Biochemist: The target is an acyl-CoA dehydrogenase from a Pseudomonadota bacterium: MGSTAGKNWTEEDEKLLLETIDKWVENEVKPIAREYDQEDKYPHELVESMKDLGLFGATISPEYGGMGLPASVYAKVIIKVASVWMAPSGIFNSHLIMASAIERCGTDEQKTNWLPKMASGEFRGGIALTEPNAGTDLQAILTRADRNEQGYLLNGTKMWITNSMYGNCLLVLAKTDLKAKPAHKGMSAFLCQKNEGYEVSKKLKNWAIDPLTVVNSLWLINRYHPMHCLVVKREGVCSRC

The starting minibinder is: SDELSAEDRQFLLQIYISALVMLYAARRQRRDDDDDDDRDRRKVRAFVRSYRAILTFFYNILRDNDD

Predicted starting complex, target first:
Amino acid sequence: MGSTAGKNWTEEDEKLLLETIDKWVENEVKPIAREYDQEDKYPHELVESMKDLGLFGATISPEYGGMGLPASVYAKVIIKVASVWMAPSGIFNSHLIMASAIERCGTDEQKTNWLPKMASGEFRGGIALTEPNAGTDLQAILTRADRNEQGYLLNGTKMWITNSMYGNCLLVLAKTDLKAKPAHKGMSAFLCQKNEGYEVSKKLKNWAIDPLTVVNSLWLINRYHPMHCLVVKREGVCSRC
Amino acid sequence: SDELSAEDRQFLLQIYISALVMLYAARRQRRDDDDDDDRDRRKVRAFVRSYRAILTFFYNILRDNDD
């Protein structure tokens, strides 16, 4: 049971963290929550304080600069924040799901290159699965990852992506083999930083701060820079020990 | 093979629990002022769709690596 999460966390550590979160919620989140939510304003100042609090590394292991919170402690943090305003919790939760995918299933190189920057909040991201024509049926996605000598060239459109407008990276689901059966065997997840091919095509009205529906994202990889993401195809997310 | 490892199951469960906790906490958020229920319902629906997609994706990826 020696998981990286929760190692060394004492009741005193938990109490100190939760008191710090309580003060932050009372002093910084509550005062702006209603106005910002009603006006769909993005909480840039809270993002900066979330970096300082370590929230972008909350569940990332200490090896990569995170706090490594046990699931029970992390749940208490989410409750305190989301009870006042869901958007900030969605911002770091979606990011931490991407980080968890990398930590659980990434290669050693991917973990070393990405997780420290995600823990500090230098990289802020999420998971890009949904498309205008493919909500929960991921078999119908149209985003393609076409192999070339430098890796993969991604083309497609994603929708309802937390952190797509003001973040700087995403884990993107795309098809590598249109004929695979079942279809998900022809899909992979790609670690992508924003580049010249990335474009947010439209900000949905009244959705700017909703962490799940903030913006439409449009990936245009026409002038493909060599910074396309490599995701090991046979692993996708996990190398299978 | 035909089963996920204990670690893979725990990973999926952690995602599922975080989603439920966020939904529960959001429902506790006060809506005493004449809030727009349609806006709240749209937010919940989008949230549920996103997390169902995330869980389905990881389940399929983790299951396929058994092969």
């Amino acid at each position: 049971m020696g998981s990286t999460a929760g190692k060394n966390w004492t009741e005193e550590d938990e109490k100190l963290l939760l008191e710090t979160i309580d003060k932050w919620v009372e002093n910084e989140v509550k005062p702006i929550a209603r106005e910002y939510d009603q006006e769909d304003k993005y909480p840039h100042e809270l993002v900066e304080s979330m970096k300082d609090l370590g929230l972008f590394g909350a569940t990332i292991s200490p090896e990569y600069g995170g706090m490594g919170l046990p699931a029970s402690v992390y749940a208490k943090v989410i409750i305190k924040v989301a009870s006042v305003w869901m958007a900030p919790s969605g911002i770091f939760n979606s990011h931490l799901i991407m980080a968890s995918a990398i930590e659980r299933c990434g290669t050693d190189e991917q973990k070393t290159n990405w997780l420290p920057k995600m823990a500090s909040g230098e990289f802020r991201g999420g998971i890009a699965l949904t498309e205008p024509n493919a909500g929960t049926d991921l078999q119908a996605i149209l985003t393609r990852a076409d192999r070339n000598e430098q890796g993969y060239l991604l083309n497609g459109t994603k929708m309802w992506i937390t952190n797509s407008m003001y973040g700087n990276c995403l884990l993107v689901l795309a098809k590598t083999d249109l004929k695979a059966k079942p279809a998900h065997k022809g899909m992979s997840a790609f670690l992508c930083q924003k580049n010249e091919g990335y474009e947010v095509s439209k900000k949905l009205k009244n959705w700017a701060i909703d962490p799940l529906t903030v913006v439409n994202s449009l990936w245009l990889i026409n002038r493909y820079h060599p910074m396309h993401c490599l995701v090991v195809k046979r692993e996708g997310v996990c190398s299978r020990c | 093979s035909d089963e996920l490892s204990a670690e893979d199951r725990q990973f999926l469960l952690q995602i599922y629990i975080s989603a439920l906790v966020m939904l529960y906490a959001a429902r506790r958020q006060r809506r005493d002022d004449d809030d727009d229920d349609d806006r709240d319902r749209r937010k919940v629906r989008a949230f549920v769709r996103s997390y169902r997609a995330i869980l389905t994706f990881f389940y399929n990826i983790l299951r396929d690596n058994d092969d």

Every structure and binding outcome here is a computer prediction, with nothing measured.

What do the binder mutations Q29A and R63K do together?

Structural biologist: Computed binding stays about level, so the starting design remains the running best. Binder Q29, in the first helix, only grazes target S83 to M86, and binder R63, in the second, grazes target H184. Neither replacement holds a contact, but there seems little to lose.

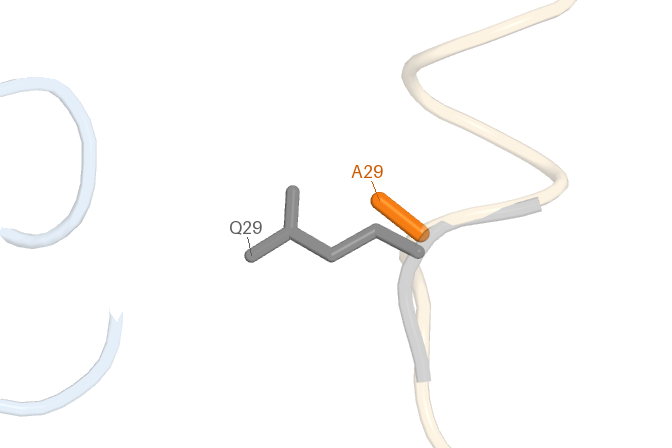
Close-up of Q29A, with the old binder overlaid on the new pose and the old side chain gray, the new one orange; target residues, blue in close-ups, are too distant to appear here. Only one of the repeated predictions is pictured each time, with dashes for its possible hydrogen bonds; a bond that most other predictions lack is treated as absent in the text.

Biochemist: What about A25R, in the first helix?

Structural biologist: Computed binding goes down sharply, and the mutation is dropped. Binder A25 rests against target A82. The mutant has no reliable pose, but arginine is probably too bulky for such a close fit.

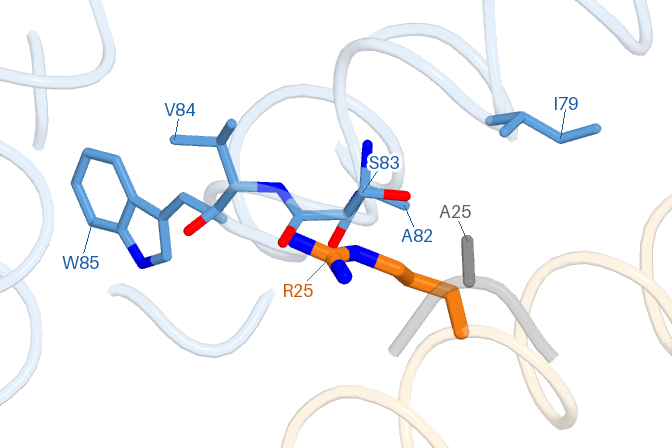
A25R overlaid on the earlier pose, with target I79, A82 and S83.

Biochemist: And M22L, a turn away?

Structural biologist: There is little change in computed binding, so methionine stays. Binder M22 lies against target I78, M86, S89 and N93, and leucine keeps all but S89. Another sizeable hydrophobic side chain can apparently do much the same job.

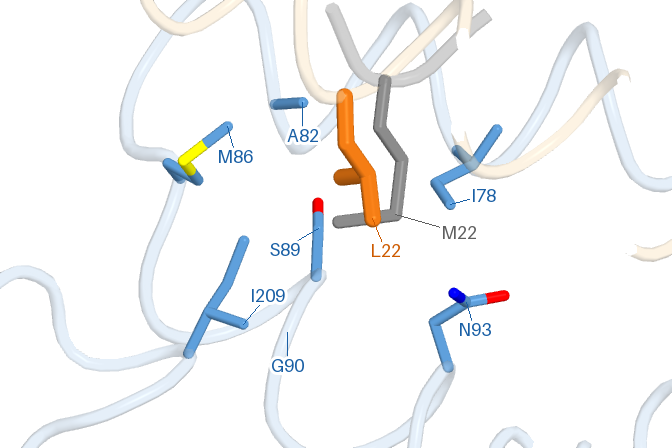
M22L among target I78, M86, S89 and N93.

Biochemist: How does S5E fare?

Structural biologist: It leaves computed binding about the same and is not kept. Binder S5, in the opening loop, brushes target R104. Glutamate could in principle pair with that arginine, but it finds no stable partner.

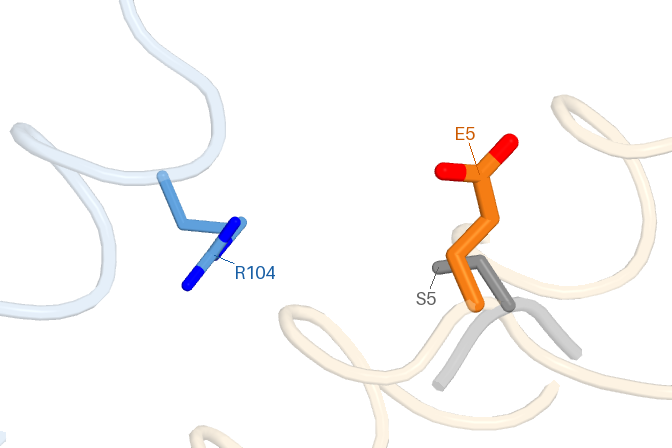
S5E with target R104.

Biochemist: And D67Q, at the binder's other end?

Structural biologist: Computed binding holds steady, and aspartate stays. Binder D67 forms a salt bridge with target K185, which glutamine gives up. That suggests this ion pair at the chain's tip contributes little.

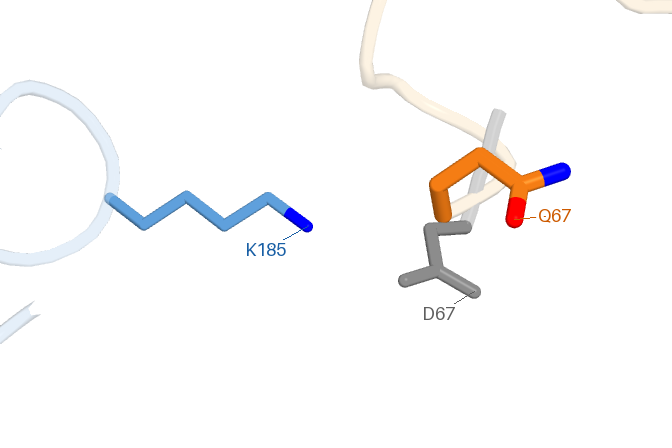
D67Q with target K185.

Biochemist: What happens with M22T?

Structural biologist: Computed binding goes down, so the mutant is set aside. Threonine retains target M86 but loses I78, S89 and N93. Since leucine is tolerated, the site seems to need more nonpolar reach than short, polar threonine offers.

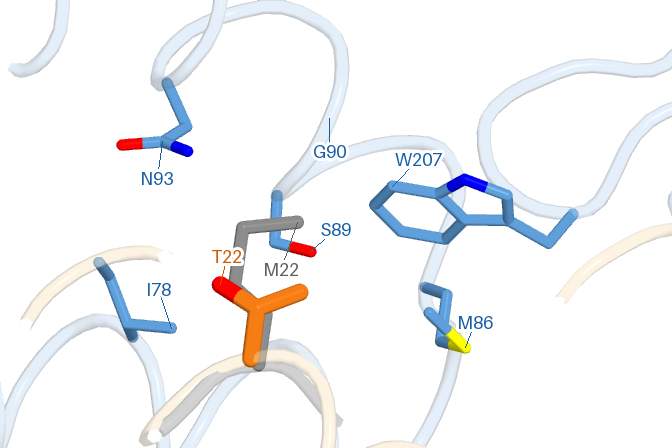
M22T with target I78, M86, S89 and N93.

Biochemist: What does L62I do in the second helix?

Structural biologist: It sends computed binding down, and leucine stays. Binder L62 only skims target C105, and isoleucine has no lasting contact. So small a difference in contacts does not explain the drop.

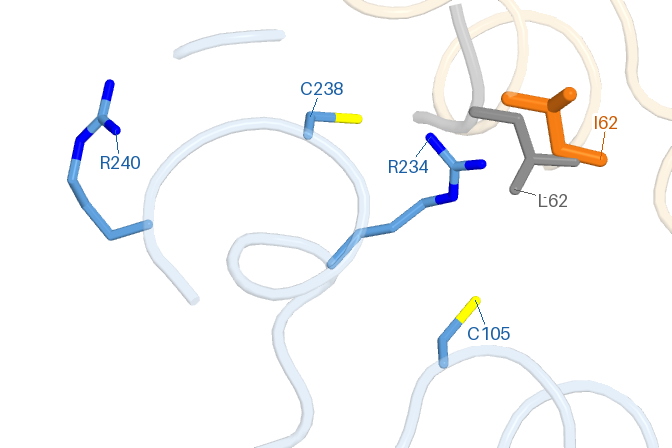
L62I with target C105, R234, C238 and R240.

Biochemist: And next door, I61V?

Structural biologist: Computed binding is essentially unchanged, leaving the starting design as the running best. Binder I61 has no steady partner, and valine merely brushes target K233. Some packing elsewhere disappears, including binder F57 against target L129, without an evident net cost.

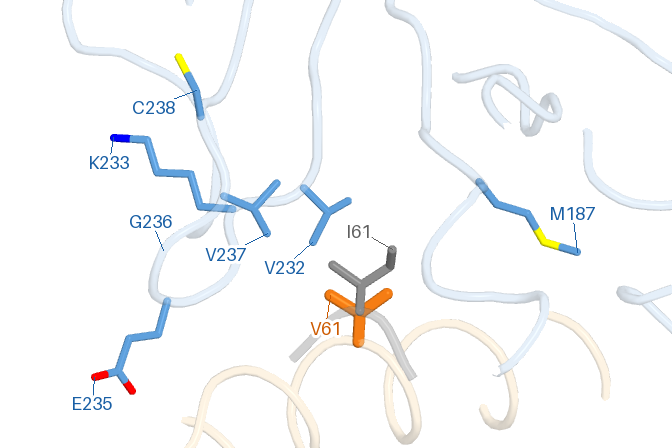
I61V with target M187, V232 and K233.

Biochemist: What about V21A, in the first helix?

Structural biologist: Computed binding goes up, and this mutant becomes the running best. Valine touches target I78 and I79, while alanine keeps both and adds A75. Binder Y24 also gains target I79, binder A26 gains target M86, and binder F57 gains target L138. The smaller side chain may let the binder's helix settle more snugly against the target's, and alanine generally suits helices better than valine.

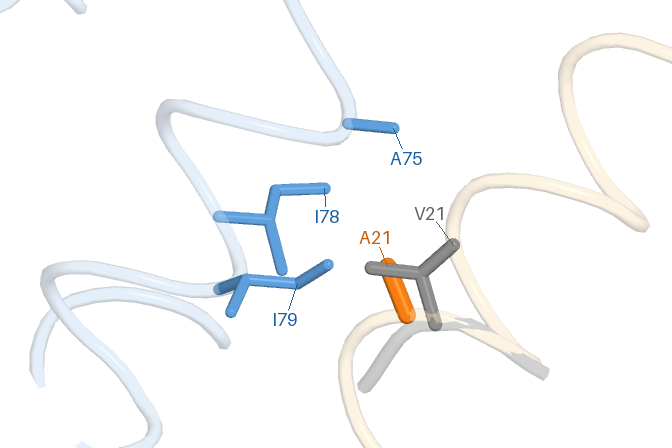
V21A with target A75, I78 and I79.

Biochemist: With A21 in place, what do M22R and D66S do?

Structural biologist: Computed binding goes down steeply, and neither is kept. In the running best, binder M22 fills a largely nonpolar site around target I78, M86 and P211, while binder D66, in the tail, pairs with target R234. The mutant cannot be placed with confidence. Burying a charge at position 22 is a plausible cause, but removing the tail's salt bridge could also matter.

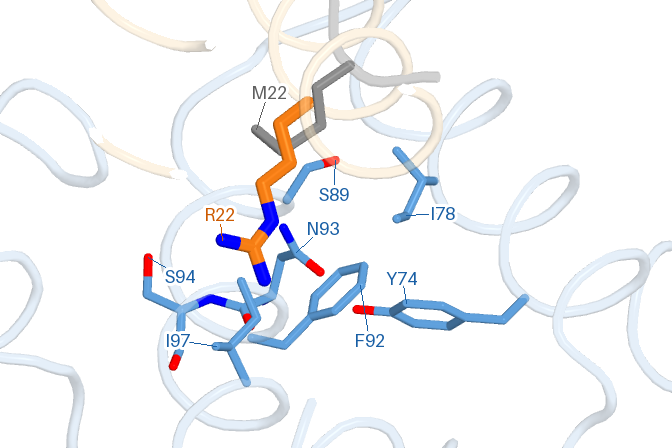
M22R overlaid on the earlier pose, with target Y74, I78, S89 and N93.

Biochemist: How about D8R with K43V?

Structural biologist: That pair takes computed binding far down and is discarded. Binder D8, in the first helix, forms salt bridges with target R104 and R234. Binder K43, in the second, pairs with target D37 and touches target L212. An arginine at position 8 would probably repel its former partners, and valine cannot form an ion pair. There is no dependable pose, though, and the two effects cannot be separated.

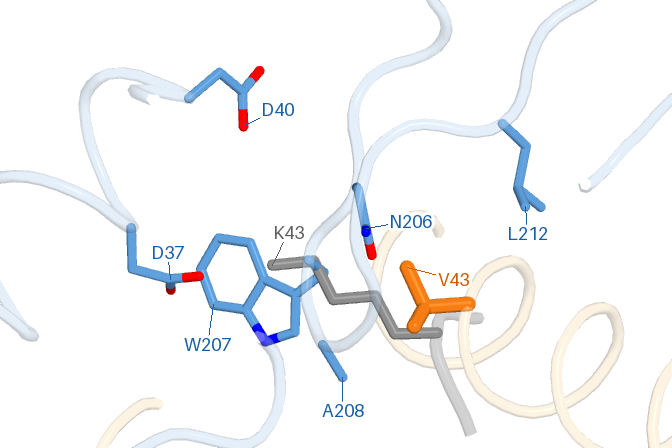
K43V with target D37, N206, W207 and L212.

Biochemist: And F57Y with F58Y, in the second helix?

Structural biologist: Computed binding goes down by a lot, so both phenylalanines stay. Binder F57 nestles among target L129, L138, L173 and A189, and binder F58 against target A101 and I127. No trustworthy pose emerges for the mutant. These greasy surroundings probably offer an added hydroxyl little room and no hydrogen-bond partner, though either mutation could be responsible.

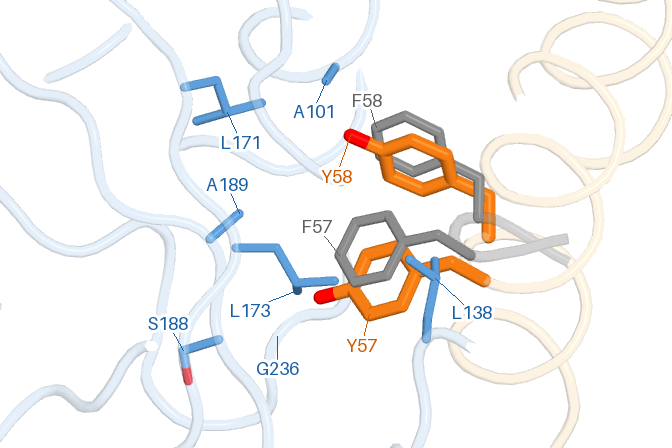
F57Y and F58Y with target A101, L138, L173 and A189.

Biochemist: What comes of D36L with K43N?

Structural biologist: Computed binding goes up, and both join V21A in the running best. Binder D36, in the loop between the helices, has no steady contact, whereas leucine lies against target W207. Binder position 43 trades target D37 and L212 for N206. Binder R30 and D40 also meet target W207. Covering that tryptophan may be the benefit, but neither mutation is tested alone. The salt bridge from binder K43 is evidently dispensable in this setting.

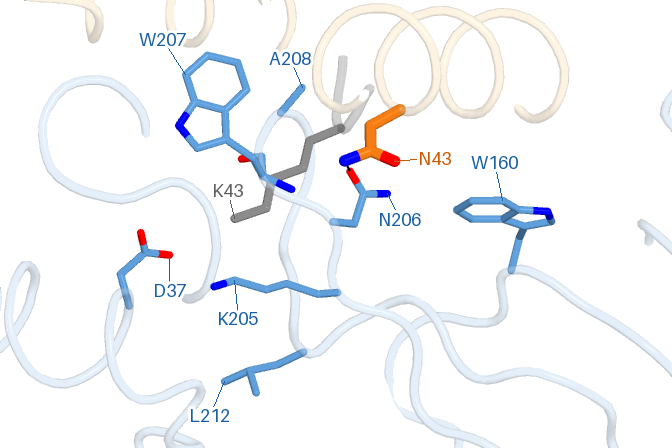
K43N with target D37, N206, W207 and L212.

Biochemist: What does F47L do on that background?

Structural biologist: It moves computed binding up and is carried forward. Binder F47, in the second helix, leans on target I209, while leucine only grazes target M86. Binder R30 and D40 lose target W207 as well, so the contacts do not account for the gain.

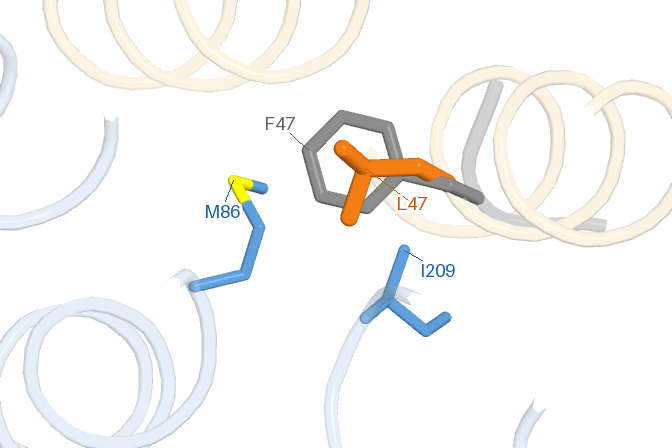
F47L with target M86 and I209.

Biochemist: And Q29N with D64Q?

Structural biologist: Computed binding hardly moves, and the running best stands. Where binder Q29 only skims the surface, asparagine hydrogen-bonds to the backbone of target A82 and touches target S83. Binder D64, late in the second helix, hydrogen-bonds to target H184 and rests against both it and K185, but glutamine keeps only K185. A gain and a loss might cancel, or both might be minor.

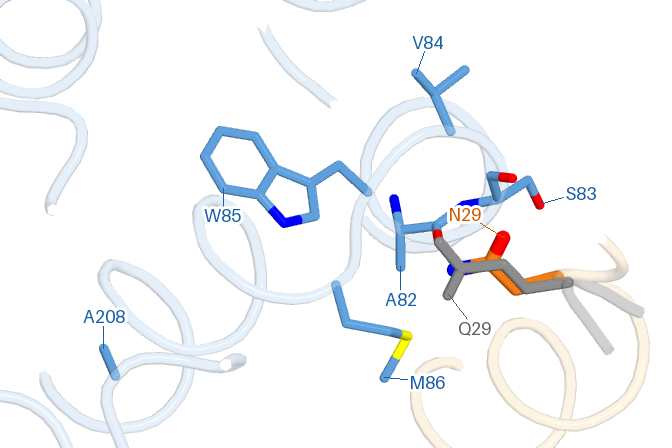
Q29N with target A82, S83 and M86.

Biochemist: What about D64Q alone?

Structural biologist: Computed binding is again about level, so aspartate stays. Glutamine loses the hydrogen bond to target H184 and only brushes target K185 and R240, while binder S5 gains a hydrogen bond to target R104. This suggests that neither mutation in the previous pair matters much.

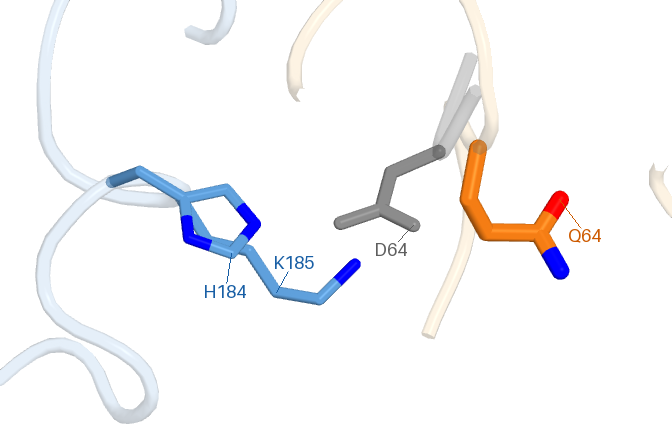
D64Q with target H184 and K185.

Biochemist: Which design comes out best overall?

Structural biologist: The one carrying V21A, D36L, K43N and F47L. Its computed binding is far above the starting design's, and its interface is predicted with confidence. Its sequence is: SDELSAEDRQFLLQIYISALAMLYAARRQRRDDDDLDDRDRRNVRALVRSYRAILTFFYNILRDNDD

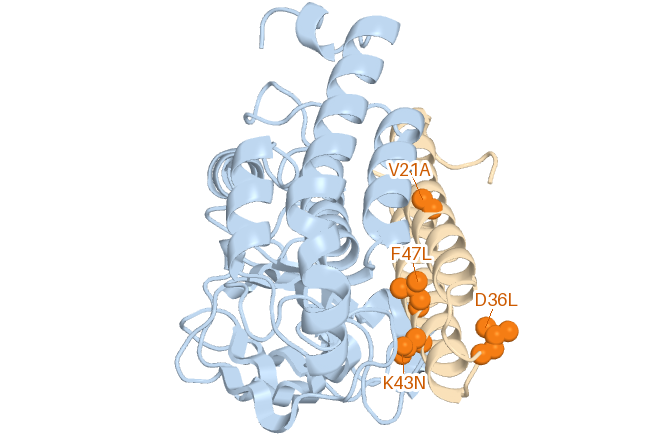
The whole final complex, with the target pale blue, the binder pale orange and the side chains that differ from the start as orange spheres.

Biochemist: So what does this target want from a binder?

Structural biologist: The predictions favor two helices with closely fitted, mostly nonpolar faces. On the first, they favor alanine at binder positions 21 and 25, facing the target helix from A75 to A82, and methionine or leucine at 22, against target I78 and M86. Binder F11 and I15 extend that face over target I97 to R104, though neither is varied.

On the second helix, binder I54, F57 and F58 cover the hydrophobic surface around target I127, L138 and L173, and the phenylalanine pair is preferred to a tyrosine pair. Leucine is favored over phenylalanine at binder position 47 and over isoleucine at 62, for unclear reasons. Binder L36 and N43 are favored together, although in the final pose it is binder R42 and N43 that touch target W207.

Polar contacts complete the modelled interface. Binder S18 and Y51 hydrogen-bond to target N93, binder D8 pairs with target R104, and binder D33 with target R34, but none is tested alone. The polar contacts of binder D64 and D67 can each go with little predicted cost.

The predictions argue against arginine at binder position 25, threonine at 22 and tyrosines at both 57 and 58. They also cast suspicion on arginine at 8 or 22, each seen only alongside another mutation.